# Nanobody substitutions against a Massilia DUF3617 domain-containing protein

Target, a DUF3617 domain-containing protein from Massilia: MLAGACGMAAASPDDDKLRLLSCDMPSAAGRKEAVDWFNATAQILERDAGHRIAGPIRLGKACLQDVTVAGGFGLVMVQGDICNTRLEDFTDALAAAGTPLGTEAEASRPEVVLGMQGANRGYQVTRGRMDPRTGKFQPGATPYAFTCMAAEGGPQ

Starting nanobody, numbered sequentially along the chain: QVQLQESGGGLVQPGGSLRLSCAASGFTVSDAVMSWVRQAPGEGREWVSTISGRMNVKYYADSVKGRFTIARDNVKNTLYLLMDSLKSDDTAVYYCARPDFVDRSKTYWGQGTQVTVSS

Backbone model:
Amino acid sequence: MLAGACGMAAASPDDDKLRLLSCDMPSAAGRKEAVDWFNATAQILERDAGHRIAGPIRLGKACLQDVTVAGGFGLVMVQGDICNTRLEDFTDALAAAGTPLGTEAEASRPEVVLGMQGANRGYQVTRGRMDPRTGKFQPGATPYAFTCMAAEGGPQ
Amino acid sequence: QVQLQESGGGLVQPGGSLRLSCAASGFTVSDAVMSWVRQAPGEGREWVSTISGRMNVKYYADSVKGRFTIARDNVKNTLYLLMDSLKSDDTAVYYCARPDFVDRSKTYWGQGTQVTVSS
């Protein structure tokens, strides 16, 4: 009997980059490459505002644009507009990279489409982009945005 | 206009408990990322705890995990820090903050409340 293993689950550099942008730890083998990629791609913002990747980036099937990364007050926050035509392509890419979304929207939080909340990080897909000052959602460049938060330097 | 006012600090014996409050106006506490930060005499600021607004995720510094709880009361628009098992190392001025992760110079701070843990 032949074991037909088509489509290897590559230790994909794109999966490690997507984990980094979903507030997760890249694999040990891929961490340096993912961090080097981020440092070469992102622009440093003034006044300790963090980093920004303006243009669209494609990481596997995921598409994000206008990505911002900020740290401080014990956490890191990443946010970006989802530029996939189909939201399912984005969420499938997250699941493949080890960051599945499964929570349906609650009635009291109509802007949240999907999310996951754990002890040390949370992430969600929303209608519109979260204003990091107020927590309220504003129309973004695309219908959906992805936001994650995790403990800065904490166990992940 | 955003304002933050802390209260509830004071003198407490080691092992004691305090509840700090941060009354907010000009915005809805439950929508915002809110933090507690402390500063001991002669030291830099030390982050204590953060609650992530509508994501409702709570984060703690290792030095306070298991002893401190961040909470909020949406009716009173107030953030709390419940401090248990206090130690002398917890002596500091405690500040409530609404961080601005886009431009940290625009972070809102309260005036601070003194917590003193003395034997």

All structures and binding changes here are computed predictions, not laboratory measurements.

## 1. A97Y

Binder A97, in CDR3, only grazes target F73. What happens with A97Y?

Prediction: The mutant scores far below the starting design, which remains the incumbent. The model finds no reliable binding arrangement, possibly because there is no room for a tyrosine ring beside target F73.

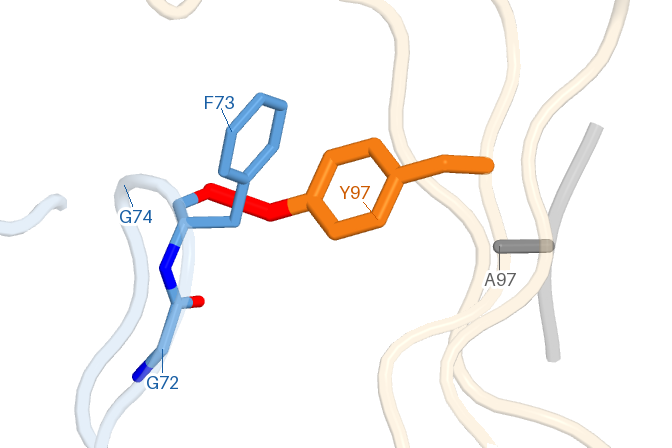
A97Y near target G72, F73 and G74, with the old side chain gray, the new one orange and target residues blue. Dashes in these pictures mark polar contacts in a single prediction; a bond that most other predictions lack is treated as absent in the text.

## 2. A32P+D100E

Binder A32 in CDR1 brushes target T134 and G135, while D100 in CDR3 forms a salt bridge with target R133. How does A32P+D100E fare?

Prediction: Predicted binding is essentially unchanged, and the incumbent stays. P32 rests against target T134, and E100 still touches target R133 but without the salt bridge. The substitutions may each be neutral, or may offset one another.

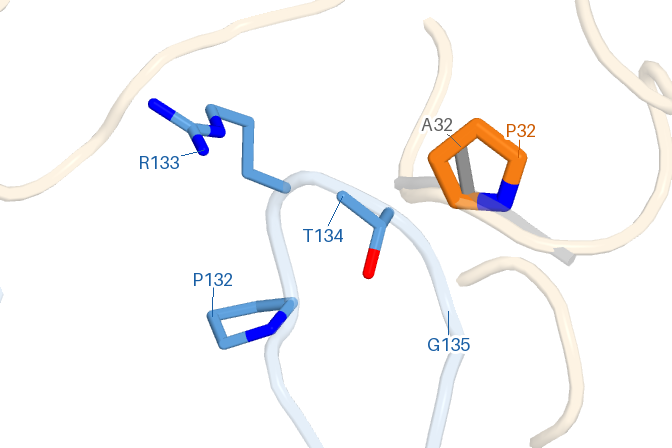
A32P beside target P132, R133, T134 and G135.

## 3. D100S+R104P

In CDR3, D100 pairs with target R133, and R104 hydrogen-bonds to the backbone of target D48 and G71. What does D100S+R104P do?

Prediction: Predicted binding is weaker, with no dependable pose, and the pair is dropped. Serine lacks the negative charge and proline cannot donate hydrogen bonds, so either could be responsible.

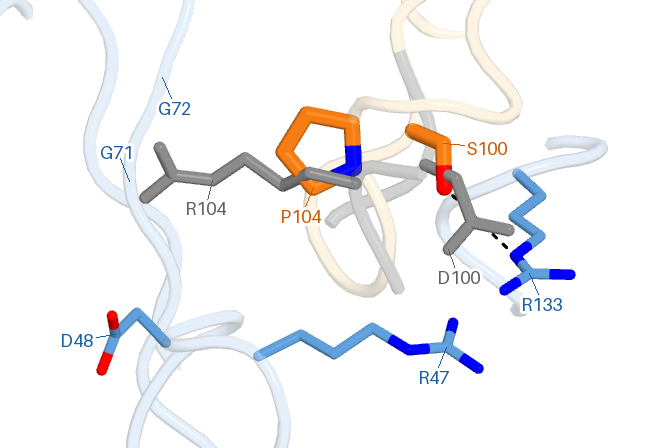
D100S+R104P with target D48, G71 and R133.

## 4. T50I

Binder T50, in CDR2, hydrogen-bonds to the backbone of target F73 and touches target L75. What follows from T50I?

Prediction: By the model, this mutant is far less likely to bind, so T50 stays. No clear pose emerges. Isoleucine is bulkier and has no hydroxyl, which probably suits a spot against the target backbone poorly.

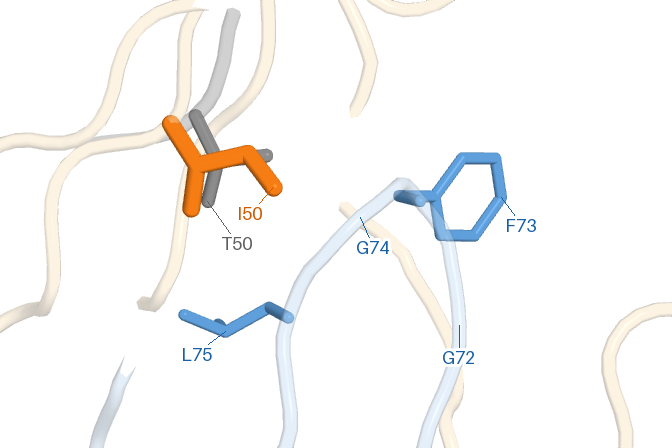
T50I next to target F73, G74 and L75.

## 5. D100W

What if D100W alone replaces the CDR3 aspartate that pairs with target R133?

Prediction: It scores below the incumbent and is set aside. The model cannot place the binder with confidence. Since the glutamate mutant holds level while those with serine or tryptophan fall, an acidic side chain seems preferred near this arginine.

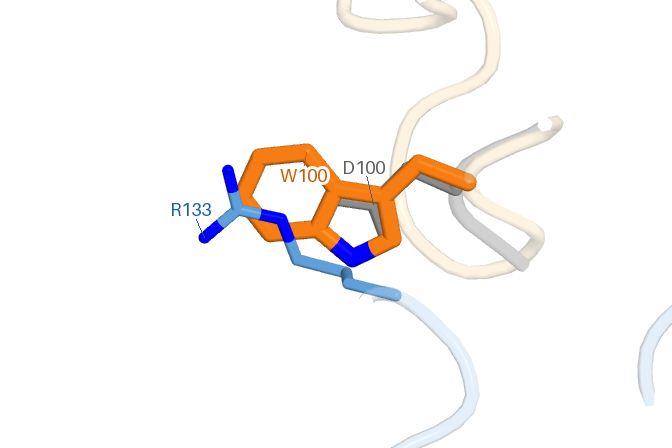
D100W beside target R133.

## 6. S35M

Binder S35, in CDR1, lies against target F73. How does S35M compare?

Prediction: Predicted binding is weaker, and serine is retained. The pose is uncertain. Methionine often suits aromatic neighbors, but here its length may crowd the space that target F73 occupies.

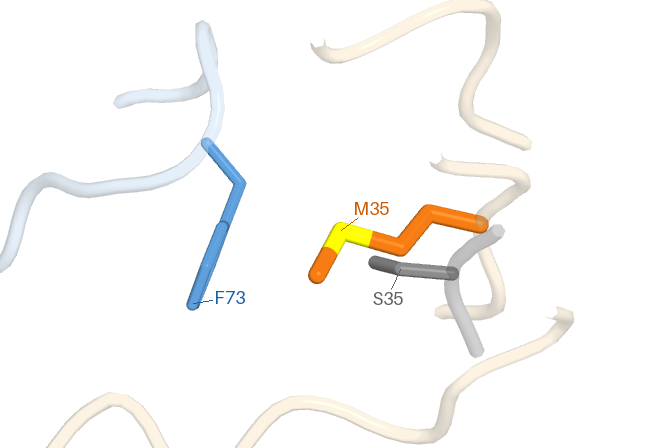
S35M beside target F73.

## 7. Y59L+D103L

Binder Y59 in CDR2 contacts target L75, N120 and M149 through A151, hydrogen-bonding to the M149 backbone. D103 in CDR3 skims target R47 and A49. What comes of Y59L+D103L?

Prediction: Predicted binding is stronger, and this mutant becomes the incumbent. L59 keeps contact with target L75, N120 and A151, while L103 only grazes target E46. The tyrosine's hydrogen bond appears dispensable, but the contacts do not explain the gain or assign it to either substitution.

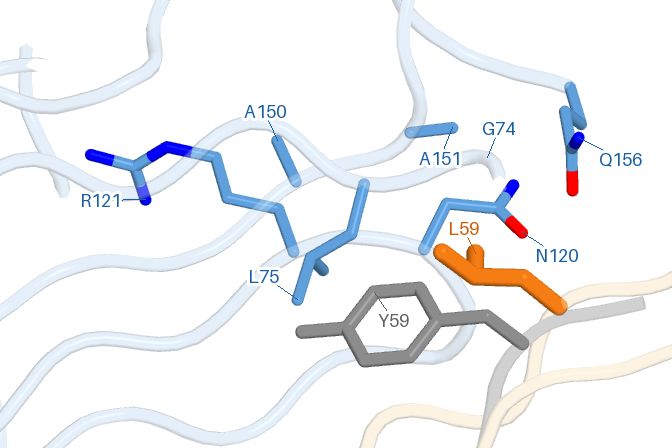
Y59L among target L75, N120, A150 and A151.

## 8. R98T

Binder R98, in CDR3, sits close to another positive charge, target R133. What is the effect of R98T?

Prediction: The mutant scores far below the incumbent, has no reliable pose and is discarded. Removing an apparent repulsion does not account for this. R98 may support the shape of CDR3, and it also hydrogen-bonds to the backbone of target R133 in the starting design.

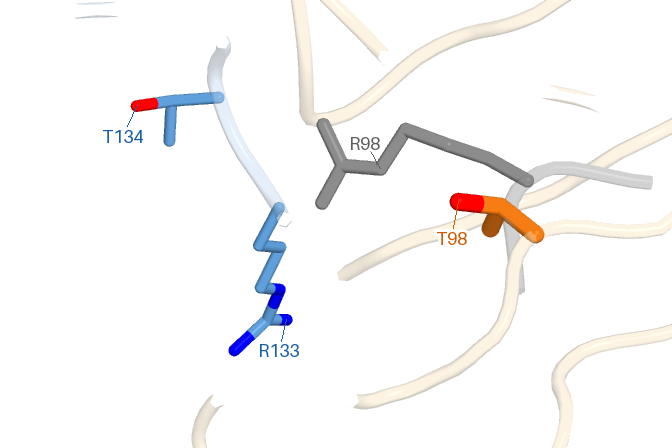
R98T near target R133 and T134.

## 9. D31L

Binder D31, in CDR1, rests on target G135, and their backbones share a hydrogen bond. Does D31L matter?

Prediction: It scores about level with the incumbent and is not adopted. L31 keeps both interactions, plausibly because a bond between backbones depends little on the side chain.

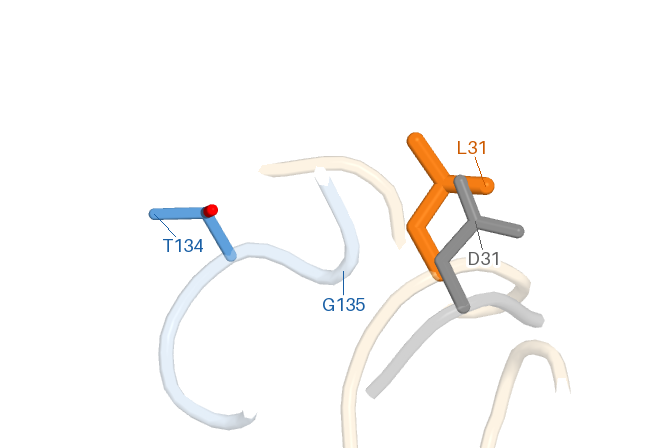
D31L alongside target T134 and G135.

## 10. V33Y+R54A

Binder V33 in CDR1 touches target L75 and M149. R54 in CDR2 forms a salt bridge with target E111, lies against target F137 and hydrogen-bonds with target Q124 and G135. Where does V33Y+R54A land?

Prediction: This mutant is less likely to bind, by the model, and the incumbent stands. Y33 reaches target M77, M130 and M149, but A54 makes only glancing contact. The binder shifts, and its T50 loses the hydrogen bond to target F73. Added bulk, the missing arginine or both could be the cause.

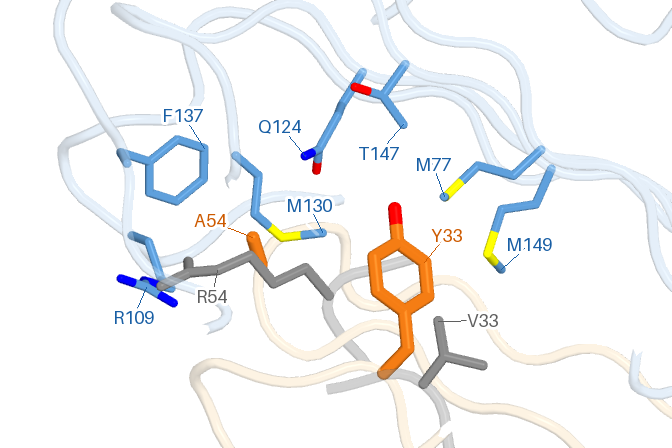
V33Y+R54A with target M77, Q124, M130, F137 and M149.

## 11. F101V+V102W

In CDR3, F101 sits against target G71 and L75, while V102 lightly brushes target E46, D48 and A49. What does F101V+V102W bring?

Prediction: Predicted binding is much weaker, and neither substitution is kept. Without a trustworthy pose, the reason is tentative: valine may fill the hydrophobic patch poorly, or tryptophan may crowd the loop.

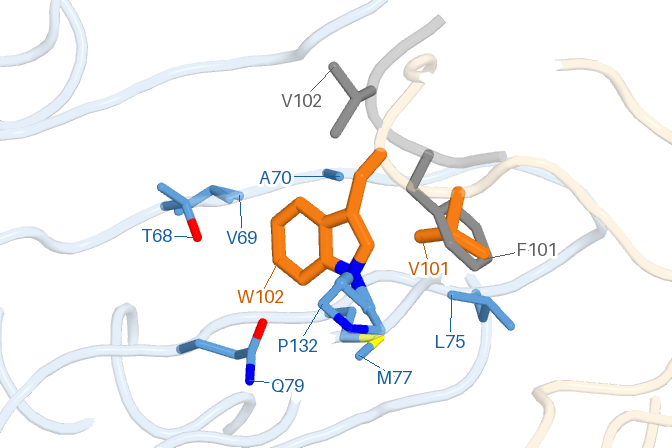
F101V+V102W near target A70, L75, M77 and P132.

## 12. F101L

How does F101L alone affect the CDR3 position that touches target G71 and L75?

Prediction: The mutant scores above the incumbent and replaces it. L101 settles against target M77. Leucine probably fits this hydrophobic surface more comfortably than a rigid ring does, while reaching farther than valine.

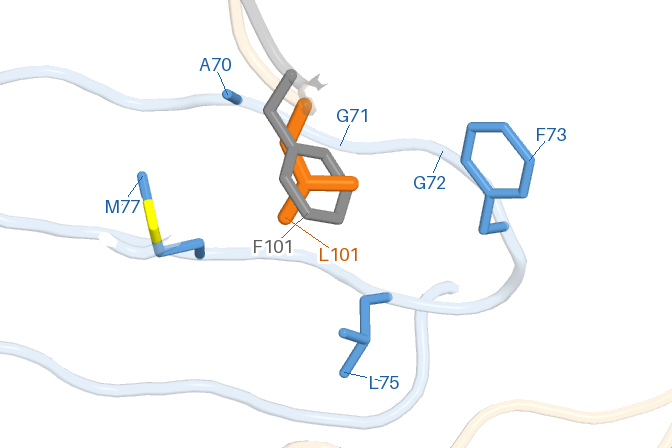
F101L among target A70, G71, L75 and M77.

## 13. L59Y+R104P

Binder L59 in CDR2 contacts target L75 and A151, and R104 in CDR3 hydrogen-bonds to the backbone of target G71. What happens with L59Y+R104P?

Prediction: The model makes this mutant far less likely to bind, so the incumbent holds. Y59 touches target L75, A150 and A151, whereas P104 has no lasting contact, and binder R54 loses its hydrogen bonds to target Q124 and G135. Both mutants carrying R104P fall, which casts suspicion on proline without isolating it.

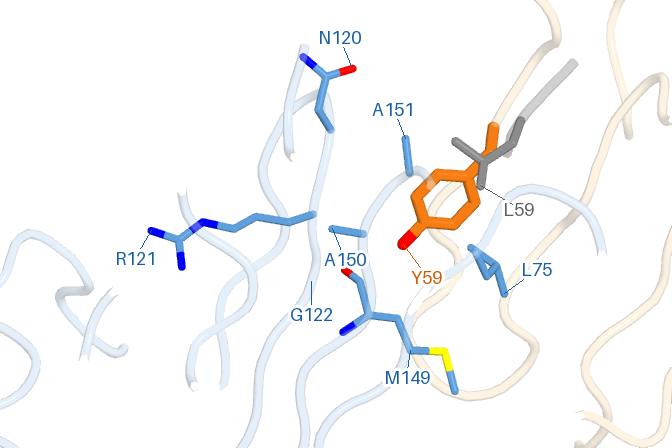
L59Y near target L75, A150 and A151.

## 14. L59Q+P99W

With binder L59 against target L75 and A151, and CDR3 residue P99 against target F73, how does L59Q+P99W fare?

Prediction: It scores far below the incumbent and is dropped. Q59 keeps target A151 but loses L75. W99 spreads over target G71, G72 and F73, while binder S35 loses touch with that phenylalanine. Polarity at 59 or crowding at 99 may outweigh the added contacts.

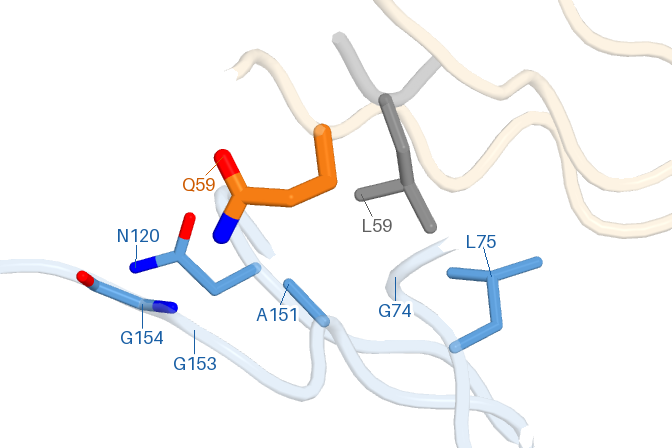
L59Q beside target L75, N120 and A151.

## 15. D31N+L59F

Binder D31 in CDR1 touches target G135, and L59 in CDR2 touches target L75 and A151. What results from D31N+L59F?

Prediction: The mutant is more likely to bind, by the model, and becomes the incumbent. N31 makes a backbone-to-backbone hydrogen bond with target G135, and F59 covers target L75, N120, A150 and A151. Broader hydrophobic packing is a plausible reason, though the two substitutions are not tested separately.

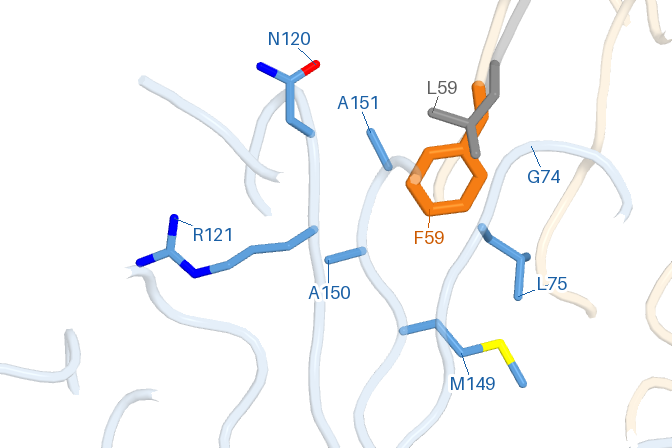
L59F among target L75, N120, A150 and A151.

## 16. F59Y

Binder F59 lies across target L75, N120, A150 and A151. What does adding a hydroxyl through F59Y do?

Prediction: Predicted binding is weaker, so phenylalanine stays. Y59 touches the same target residues, leaving the difference unexplained by its contacts. The hydroxyl may be partly shielded from water without gaining a compensating hydrogen bond.

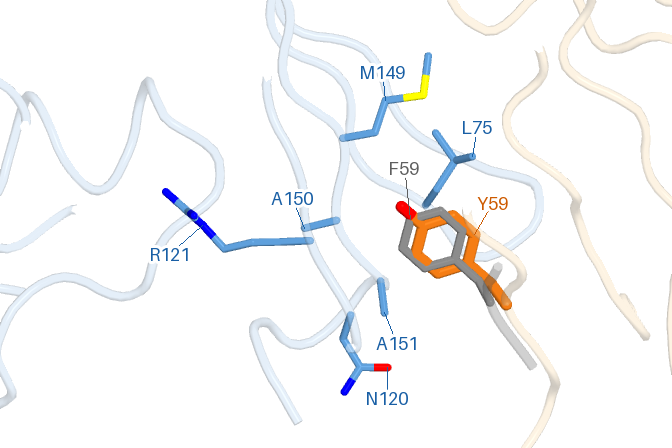
F59Y with target L75, N120, A150 and A151.

## 17. F59L+P99D

Binder F59 covers the patch around target L75 and A151, while P99 in CDR3 meets target F73. How does F59L+P99D compare?

Prediction: This mutant scores far below the incumbent, which is retained. L59 now contacts target N120, R121, M149 and A150, and D99 still touches target F73. The binder shifts, and its W47 and T50 lose their hydrogen bonds to the F73 backbone. Because earlier incumbents tolerate L59, a charge beside the target's ring is the likelier, though unproven, cause.

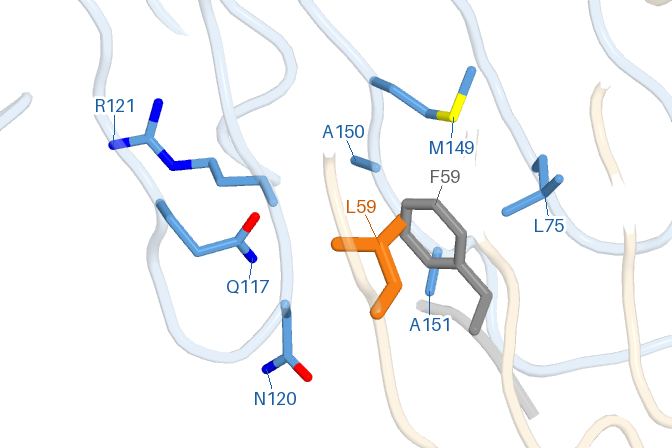
F59L near target L75, N120, R121, M149 and A150.

## Which design ranks highest?

The best design carries D31N+Y59F+F101L+D103L. Its predicted binding is much stronger than that of the starting design, and its interface is modelled with confidence.

Its sequence: QVQLQESGGGLVQPGGSLRLSCAASGFTVSNAVMSWVRQAPGEGREWVSTISGRMNVKFYADSVKGRFTIARDNVKNTLYLLMDSLKSDDTAVYYCARPDLVLRSKTYWGQGTQVTVSS

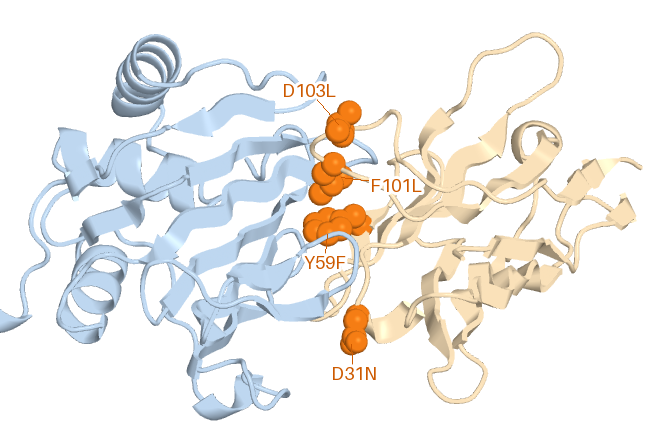
The whole final complex, with the target pale blue, the binder pale orange and the side chains that differ from the start as orange spheres.

## What does this target want from a binder?

The predictions favor a close fit around target F73, supplied by binder S35, P99 and framework residues V37, W47 and W109, with W47 and T50 hydrogen-bonding to its backbone. They favor keeping binder positions 35 and 97 small, threonine at 50 and probably proline at 99.

On the neighboring hydrophobic surface, the model prefers phenylalanine to tyrosine at binder 59, against target L75, A150 and A151, and leucine to phenylalanine at binder 101, against target L75 and M77.

The favored polar contacts link binder R54 to target E111, an acidic residue at binder 100 to target R133, and binder R104 to the backbone of target G71, although the evidence for R54 and R104 comes from paired substitutions. Binder 31 bonds through its backbone and appears tolerant.

The predictions argue against adding bulk around target F73, and against trading binder R98 for threonine merely because a like charge is nearby. Less certainly, they also disfavor a negative charge at binder 99 and proline at binder 104.